Minibinder changes against a Bacteroidota pyrophosphokinase

The target was 2-amino-4-hydroxy-6-hydroxymethyldihydropteridine pyrophosphokinase from Bacteroidota.

Target sequence, possibly a single domain: MNIVYLLLGGNLGNSKKIFKHAIQMLGITVGPVSHSSSLYESQPWGFKHKNNFINQALKVSTNLSPIQILNACLLVEKQLGRIRVKADNYQARIIDIDILLYNTEIINDKDLIIPHLHLHNRRFALLPLSEIASNQIHPKFDKTIAQLLYSCSDDSNVCKL

Starting binder sequence: MTKEEREEIYERYFQLLKINFEFLLDLAEDDDVTLEEFLEQIEAFVNGFLPFLSIYDDSSFSR

Folding the sequences together gives this model.
């Protein structure tokens, strides 16, 4: 039994309902979800207007390999991500599911990098992850998630909802 | 495969079907979702559900 940490992201529609369905699907396809963070809202990078980003971190117990988890996440995204906001003319994703950590392993494959390449630089990921896994070690930097959050240079406004 | 293992696999498939139907029901109640968008989601569900199941094999259900 292995532990994987996932990050849900969305910036369209009713993210609470979409995240609820994603958690249910991941619970069946990846494994039991033992912890979920609060929802966190932040300003979207590169967009001037409209909907903020919403993020939620998950702790999941699994028997799957990292590549199997990636494939499950991609399939959940496809099953949930068919709705677009045509009036805005943006190519916004309905839901995005990132793998942040898998146990304390470092994986650097062509198709999959774990820990997530940008985790240490992203307050919208560190803050929800710290809520459920503050003492978890990031194996590349040998620091806890709480330590990475404290030292993170990203000053973006991320608010718990 | 044992009878218990087969029943566990069926339960997982039925739970995934239930979750997808609940998602479609939520879309049907959403005033911002057009009929075209809803029908596209039904088509995607029908066409994509079998590949969604392919992440399971007998070793995946041994838990």
């Amino acid at each position: 039994m292995n532990i994987v940490y996932l990050l849900l992201g969305g910036n369209l529609g009713n993210s609470k309902k979409i995240f609820k369905h994603a958690i249910q699907m991941l619970g069946i396809t990846v494994g039991p979800v033992s912890h979920s963070s609060s929802l966190y809202e932040s300003q979207p990078w590169g967009f001037k207007h409209k909907n903020n980003f919403i993020n939620q971190a998950l702790k999941v117990s699994t028997n799957l390999s990292p590549i199997q988890i990636l494939n499950a996440c991609l399939l959940v995204e496809k099953q949930l991500g068919r709705i677009r906001v045509k009036a805005d003319n943006y190519q916004a994703r309905i839901i995005d599911i990132d793998i942040l950590l898998y146990n304390t392993e470092i994986i650097n494959d062509k198709d999959l990098i774990i820990p997530h390449l940008h985790l240490h630089n992203r307050r919208f990921a560190l803050l929800p992850l710290s809520e459920i896994a503050s003492n978890q070690i990031h194996p590349k930097f040998d620091k806890t998630i709480a330590q990475l959050l404290y030292s993170c240079s990203d000053d973006s406004n991320v608010c718990k909802l | 495969m044992t009878k218990e293992e087969r029943e566990e696999i069926y339960e997982r498939y039925f739970q995934l079907l239930k979750i997808n139907f609940e998602f479609l029901l939520d879309l049907a109640e959403d005033d911002d979702v057009t009929l075209e968008e809803f029908l596209e989601q039904i088509e995607a569900f029908v066409n994509g559900f079998l590949p969604f199941l392919s992440i399971y094999d007998d070793s995946s259900f041994s838990r």

All structures and outcomes described here came from computational prediction, and none was measured in an assay.

The first mutant changed Leu27 to Val in the binder's first helix and Glu37 to Asp in its second, and was predicted to be neutral. Val27 still rested against target Ile83, while the shorter Asp37 lost that contact and only grazed target Arg84. The starting sequence remained the working design.

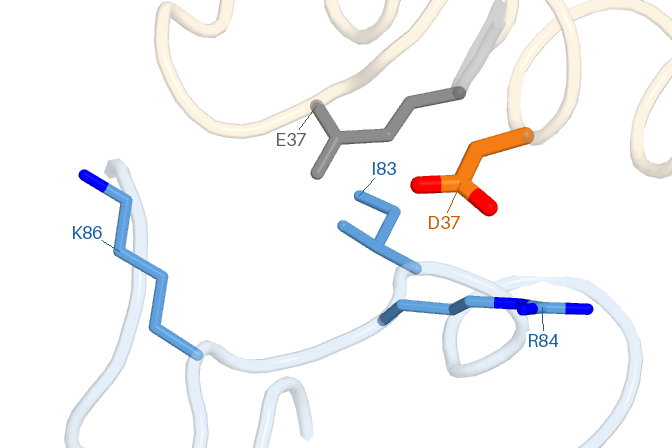
Binder Glu37 to Asp, with the old side chain in gray, the new one in orange, and target Ile83, Arg84 and Lys86 in blue. Throughout, dashed lines are the polar contacts of just the one model drawn; some don't hold up in repeat predictions, and the text doesn't count them.

Phe52 to Ile, in the second helix, left computed binding about the same and was not kept. The smaller hydrophobic side chain retained target Thr29, Leu75 and Val76 but no longer reached target Gln79. Binder Asn20 gained a hydrogen bond to that glutamine, which may have offset the loss.

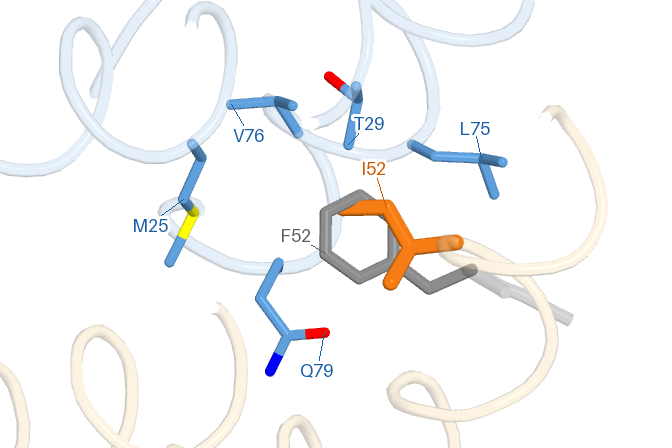
Binder Phe52 to Ile, with target Met25, Thr29, Leu75, Val76 and Gln79.

Phe45 to Thr with Phe52 to Ser, both in the second helix, was predicted to be tolerated. Position 45 stayed at the fringe of target Gln79, but Ser52 held none of the ring's contacts. The binder shifted, bringing its Leu16 against target Met25 and its Asp26 against target Lys17, possibly in compensation. Neither change was carried forward.

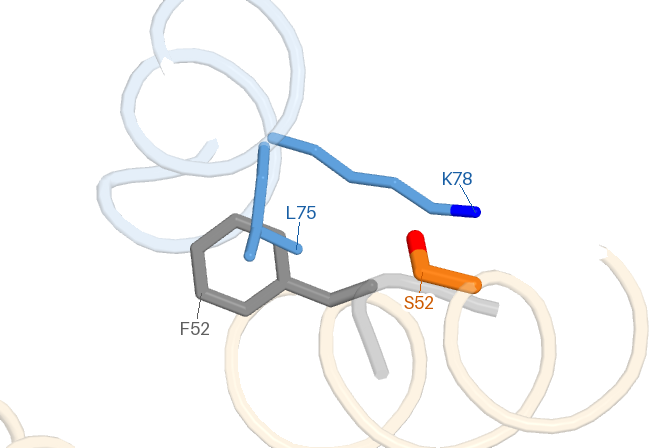
Binder Phe52 to Ser near target Leu75 and Lys78, with the old binder overlaid on the new pose.

With Glu37 to Leu, predicted affinity was essentially unchanged. Leucine lay against target Ile83 as glutamate had, suggesting that this contact needed no charge. The working design stayed as it was.

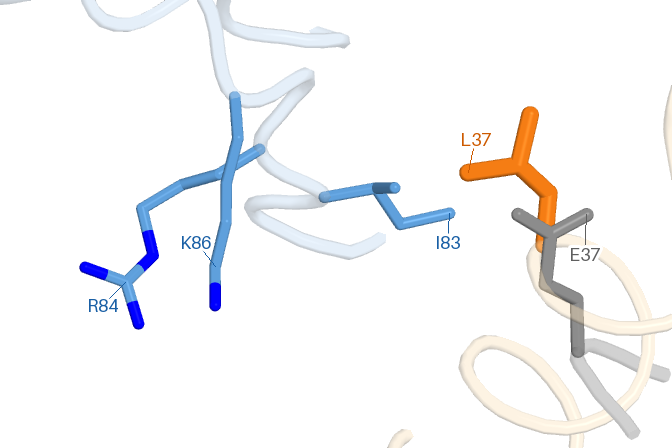
Binder Glu37 to Leu, with target Ile83, Arg84 and Lys86.

Asn20 to Met, in the first helix, made computed binding go up. Asparagine had scarcely reached target Met25 and Gln79, whereas methionine settled against both. A longer, flexible, nonpolar side chain probably filled this space better, even though binder Gln15 slipped off target Ile28. Met20 entered the working design.

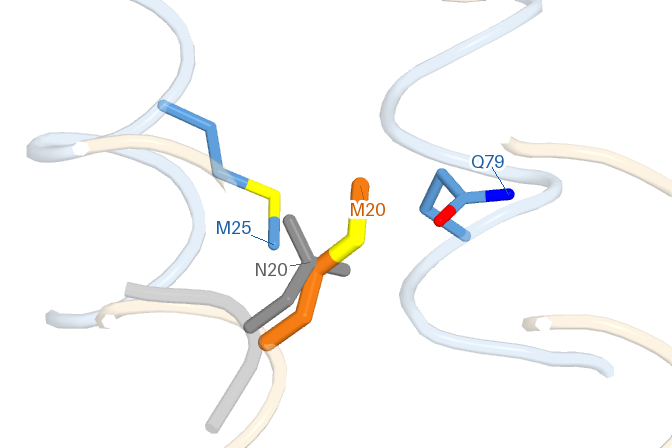
Binder Asn20 to Met, with target Met25 and Gln79.

Asp26 to Ala, further along the same helix, was predicted to be damaging and was dropped. Aspartate had formed a hydrogen bond with target His21, which a methyl side chain cannot do. Losing a polar partner for the histidine was a plausible cause, but the mutant could not be placed reliably on the target, so its contacts were unknown.

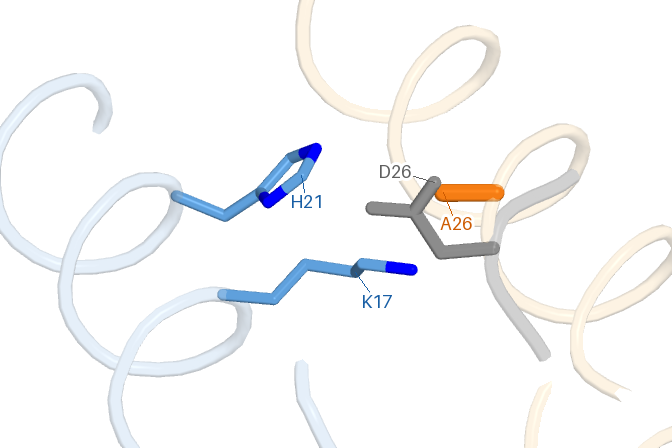
Binder Asp26 to Ala, with target Lys17 and His21.

Glu22 to Asp in the first helix, together with Phe45 to Ile, gave higher predicted affinity, and both were kept. Their own contacts did not explain the gain: position 22 still skimmed target His21 while leaving target Gln24, and position 45 remained marginal to target Gln79. Elsewhere, binder Gln15 returned to target Ile28, the backbone of binder Ile55 hydrogen-bonded to target Gln68, and binder Tyr56 met target Leu64. The benefit may have been indirect and could not be assigned to either change.

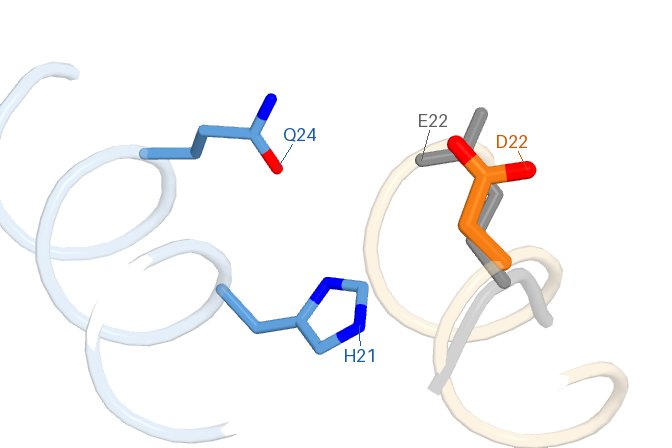
Binder Glu22 to Asp, with target His21 and Gln24.

Arg12 to Lys in the first helix and Ser60 to Ala in the C-terminal loop were predicted to be neutral as a pair. Lysine leaned on target Ile28 as arginine had, and position 60 had no lasting contact in either form. Hydrogen bonds from binder Ile55 and Tyr56 to target Gln68 and Thr29 disappeared without evident net cost. The pair was not adopted.

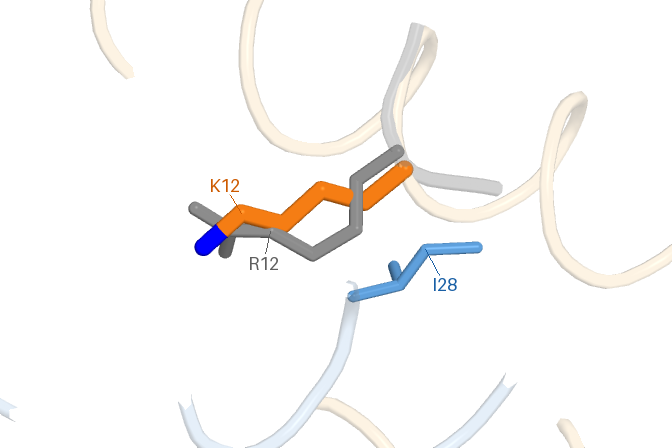
Binder Arg12 to Lys, with target Ile28.

When Gln15 to Arg in the first helix was combined with Ile55 to His in the second, computed binding went down. Arg15 preserved the contact with target Ile28. Ile55, however, had nestled among target Gln68, Asn71, Ala72 and Leu75, and the flatter, more polar histidine held on to none of them. Binder Pro51 also lost target Leu75, binder Phe52 lost target Gln79, and binder Tyr56 lost its hydrogen bond to the backbone of target Thr29. The mutant was set aside.

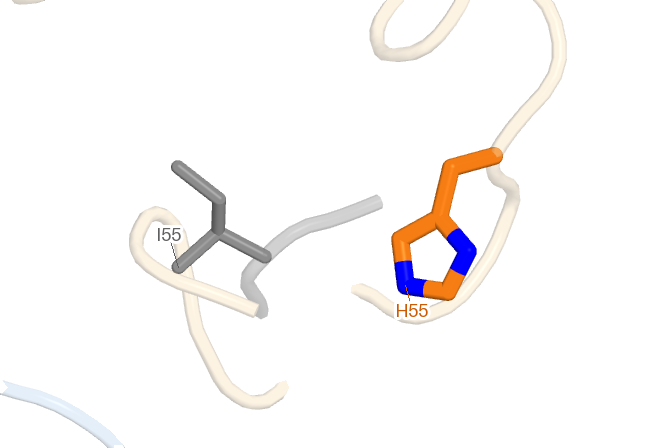
Binder Ile55 to His, with the old binder overlaid on the new pose and no target residue near enough to draw.

Gln15 to Arg with Ile55 to Ser also had lower predicted affinity than the working design and was discarded. Arg15 again stayed on target Ile28, the small polar serine made no stable contact, and the same neighbouring interactions vanished. This pointed to removal of the isoleucine as the cause, although both mutants shared Arg15 and a cost from it could not be excluded.

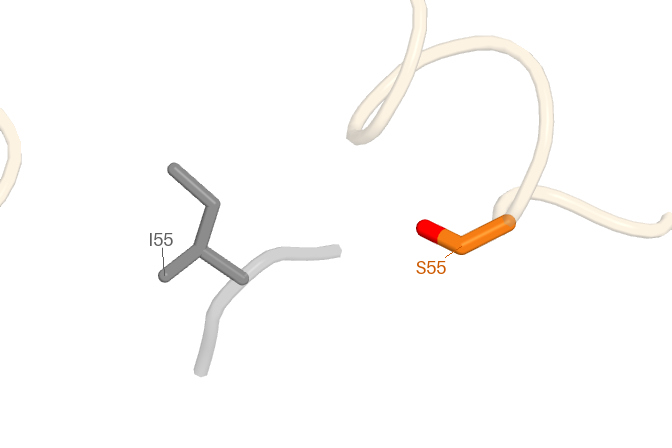
Binder Ile55 to Ser, with the old binder superimposed on the new pose and no target residue within drawing range.

Asp22 to Gln was predicted to be tolerated. Glutamine brushed target His21 and Gln24, where aspartate had brushed only the histidine, so the negative charge seemed dispensable at this peripheral site. The working design retained Asp22.

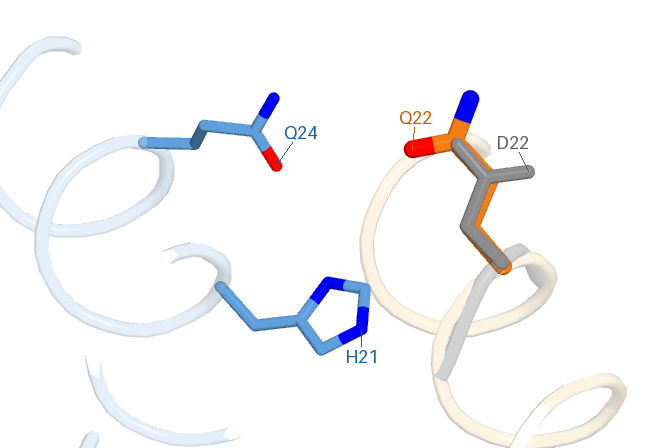
Binder Asp22 to Gln, with target His21 and Gln24.

Ala44 to Pro with Ile55 to Glu, both in the second helix, was predicted to be deleterious. Pro44 kept a backbone hydrogen bond to target Gln79 and added contact with target Arg82, but Glu55 lost all of the isoleucine's contacts. Binder Phe49 gained target Thr29 and Leu75, while binder Gln15, Phe52 and Tyr56 each lost an interaction. A carboxylate probably suited the patch around target Ala72 and Leu75 poorly, and proline can distort a helix, so either change could have contributed. Neither was kept.

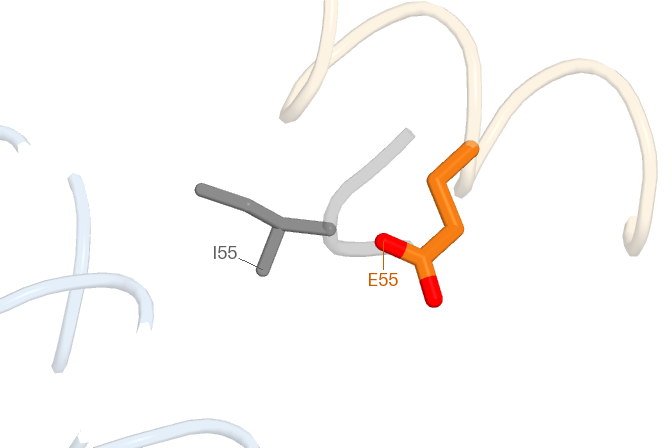
Binder Ile55 to Glu, with the old binder laid over the new pose and no target residue close enough to show.

Phe52 to Arg, paired with Asp58 to Ser in the C-terminal loop, lowered predicted affinity and was not carried forward. Phenylalanine had covered target Thr29, Leu75 and Gln79, whereas arginine only glanced off the leucine. Position 58 had no persistent contact before or after. Since isoleucine and even serine had been tolerated at 52 in the starting design, a bulky charge beside a largely nonpolar surface seemed a likelier cause than loss of the ring alone, though the two changes were not separated.

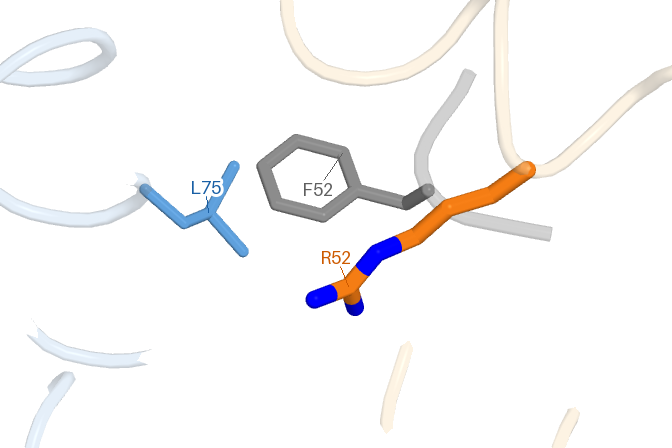
Binder Phe52 to Arg near target Leu75, with the old binder overlaid on the new pose.

Asp26 to Asn with Gln41 to Arg, the latter in the second helix, left computed binding level. Asn26 gave up the hydrogen bond to target His21, but the backbone of binder Phe23 supplied another. Gln41 had bonded to the backbone of target Gln79, and Arg41 extended this to the backbones of target Lys78 and Arg82 while lying along target Leu80 and Gly81. Gains and losses may have cancelled, and the working design was unchanged.

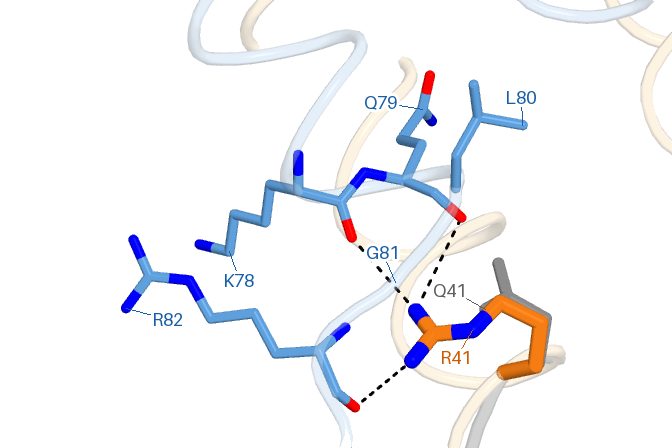
Binder Gln41 to Arg, with target Lys78, Gln79, Leu80, Gly81 and Arg82.

Asp32 to Tyr, in the loop between the helices, with Asp58 to Thr was predicted to be beneficial. Neither aspartate had engaged the target steadily. Tyr32 now lay against target Asn14 and Val85, and Thr58 lightly touched target Gln68. Binder Met20 and Leu24 gained target Ile83 and binder Phe23 gained target Ile18, while binder Gln41 and Phe52 lost interactions. The new aromatic surface may have helped, as may the removal of negative charge. Both changes joined the working design.

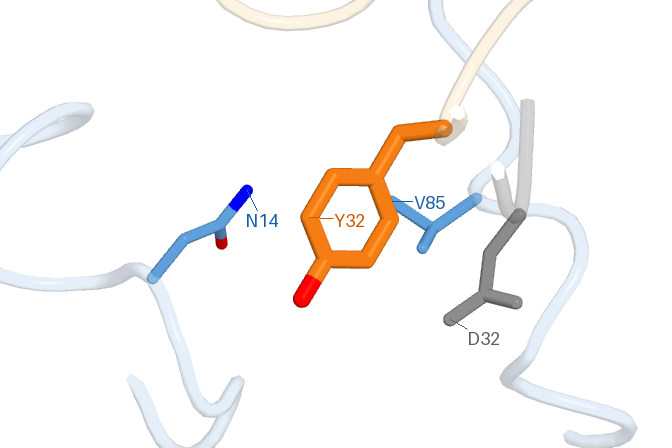
Binder Asp32 to Tyr, with target Asn14 and Val85.

After Leu16 to Phe, in the first helix, predicted affinity was higher, and the change was kept. Leucine had contacted target Met25, Ile28 and Thr29. Phenylalanine let go of the isoleucine and reached across to target Leu75 and Gln79, so the larger ring probably helped by bridging two target helices. The binder also shifted, restoring hydrogen bonds from its Ala44 and Tyr56 to target Gln79 and Thr29, while its Ile19, Met20 and Phe23 shed some contact.

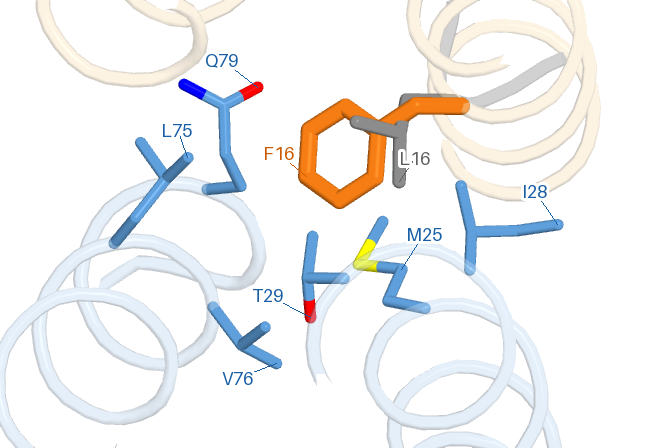
Binder Leu16 to Phe, with target Met25, Ile28, Thr29, Leu75, Val76 and Gln79.

Ala44 to Ile with Phe61 to Tyr, the latter in the C-terminal loop, was predicted to be advantageous. Ile44 preserved the backbone hydrogen bond to target Gln79 and added side-chain contact with target Lys78 and Gln79. Phe61 had made no stable contact, but Tyr61 rested on target Gln68 and hydrogen-bonded to target Asn71. Either the added bulk or the new hydroxyl could have accounted for the gain, and both changes were kept.

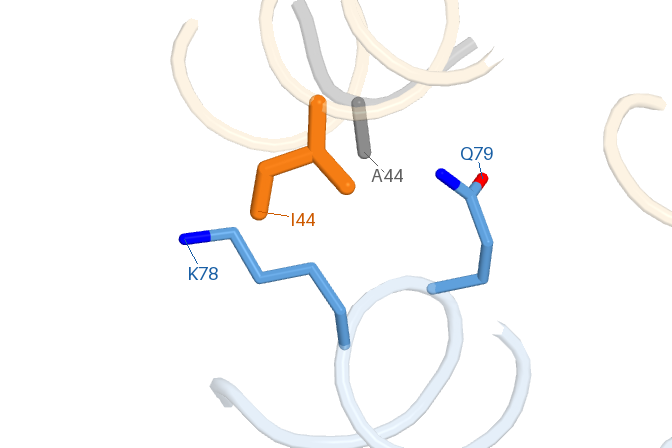
Binder Ala44 to Ile, with target Lys78 and Gln79.

That mutant was the best design overall, with predicted binding far better than at the start. It carried Leu16 to Phe, Asn20 to Met, Glu22 to Asp, Asp32 to Tyr, Ala44 to Ile, Phe45 to Ile, Asp58 to Thr and Phe61 to Tyr, and its interface was modelled with confidence.

Final binder sequence: MTKEEREEIYERYFQFLKIMFDFLLDLAEDDYVTLEEFLEQIEIIVNGFLPFLSIYDTSSYSR

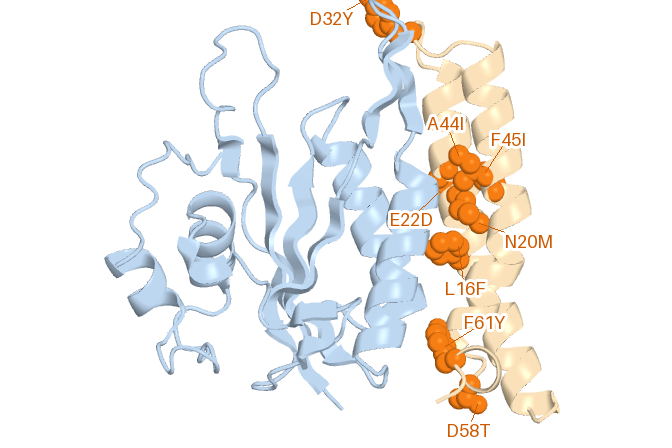
The whole final complex, with the target in pale blue, the binder in pale orange and side chains that differ from the start as orange spheres.

The predictions favored a binder that covered target Met25, Thr29, Leu75 and Gln79 with large nonpolar side chains. The clearest evidence came from binder Phe16 and Met20, each introduced alone. Beside them, binder Ile19, Phe23 and Leu27 continued the hydrophobic face, Arg12 and Gln15 flanked target Ile28, and Asp26 offered a polar partner to target His21. On the binder's second helix, the favored arrangement had Gln41 and Ile44 at target Gln79, an uncharged residue at 52, a branched hydrophobic residue at 55 against target Asn71 and Ala72, and Tyr56 bonded to the backbone of target Thr29. Ile44 and the loop tyrosines at 32 and 61 were favored only as members of pairs, and the contacts of Tyr32 did not persist in the final complex.

The predictions disfavored alanine at binder position 26 and, with the uncertainty of paired changes, arginine at 52 and polar or charged residues at 55. Arginine at 15 and proline at 44 appeared only alongside a replacement of Ile55, so their own effects remained unknown. The substitutions tried at binder positions 12, 27, 37 and 60 made little difference to computed binding.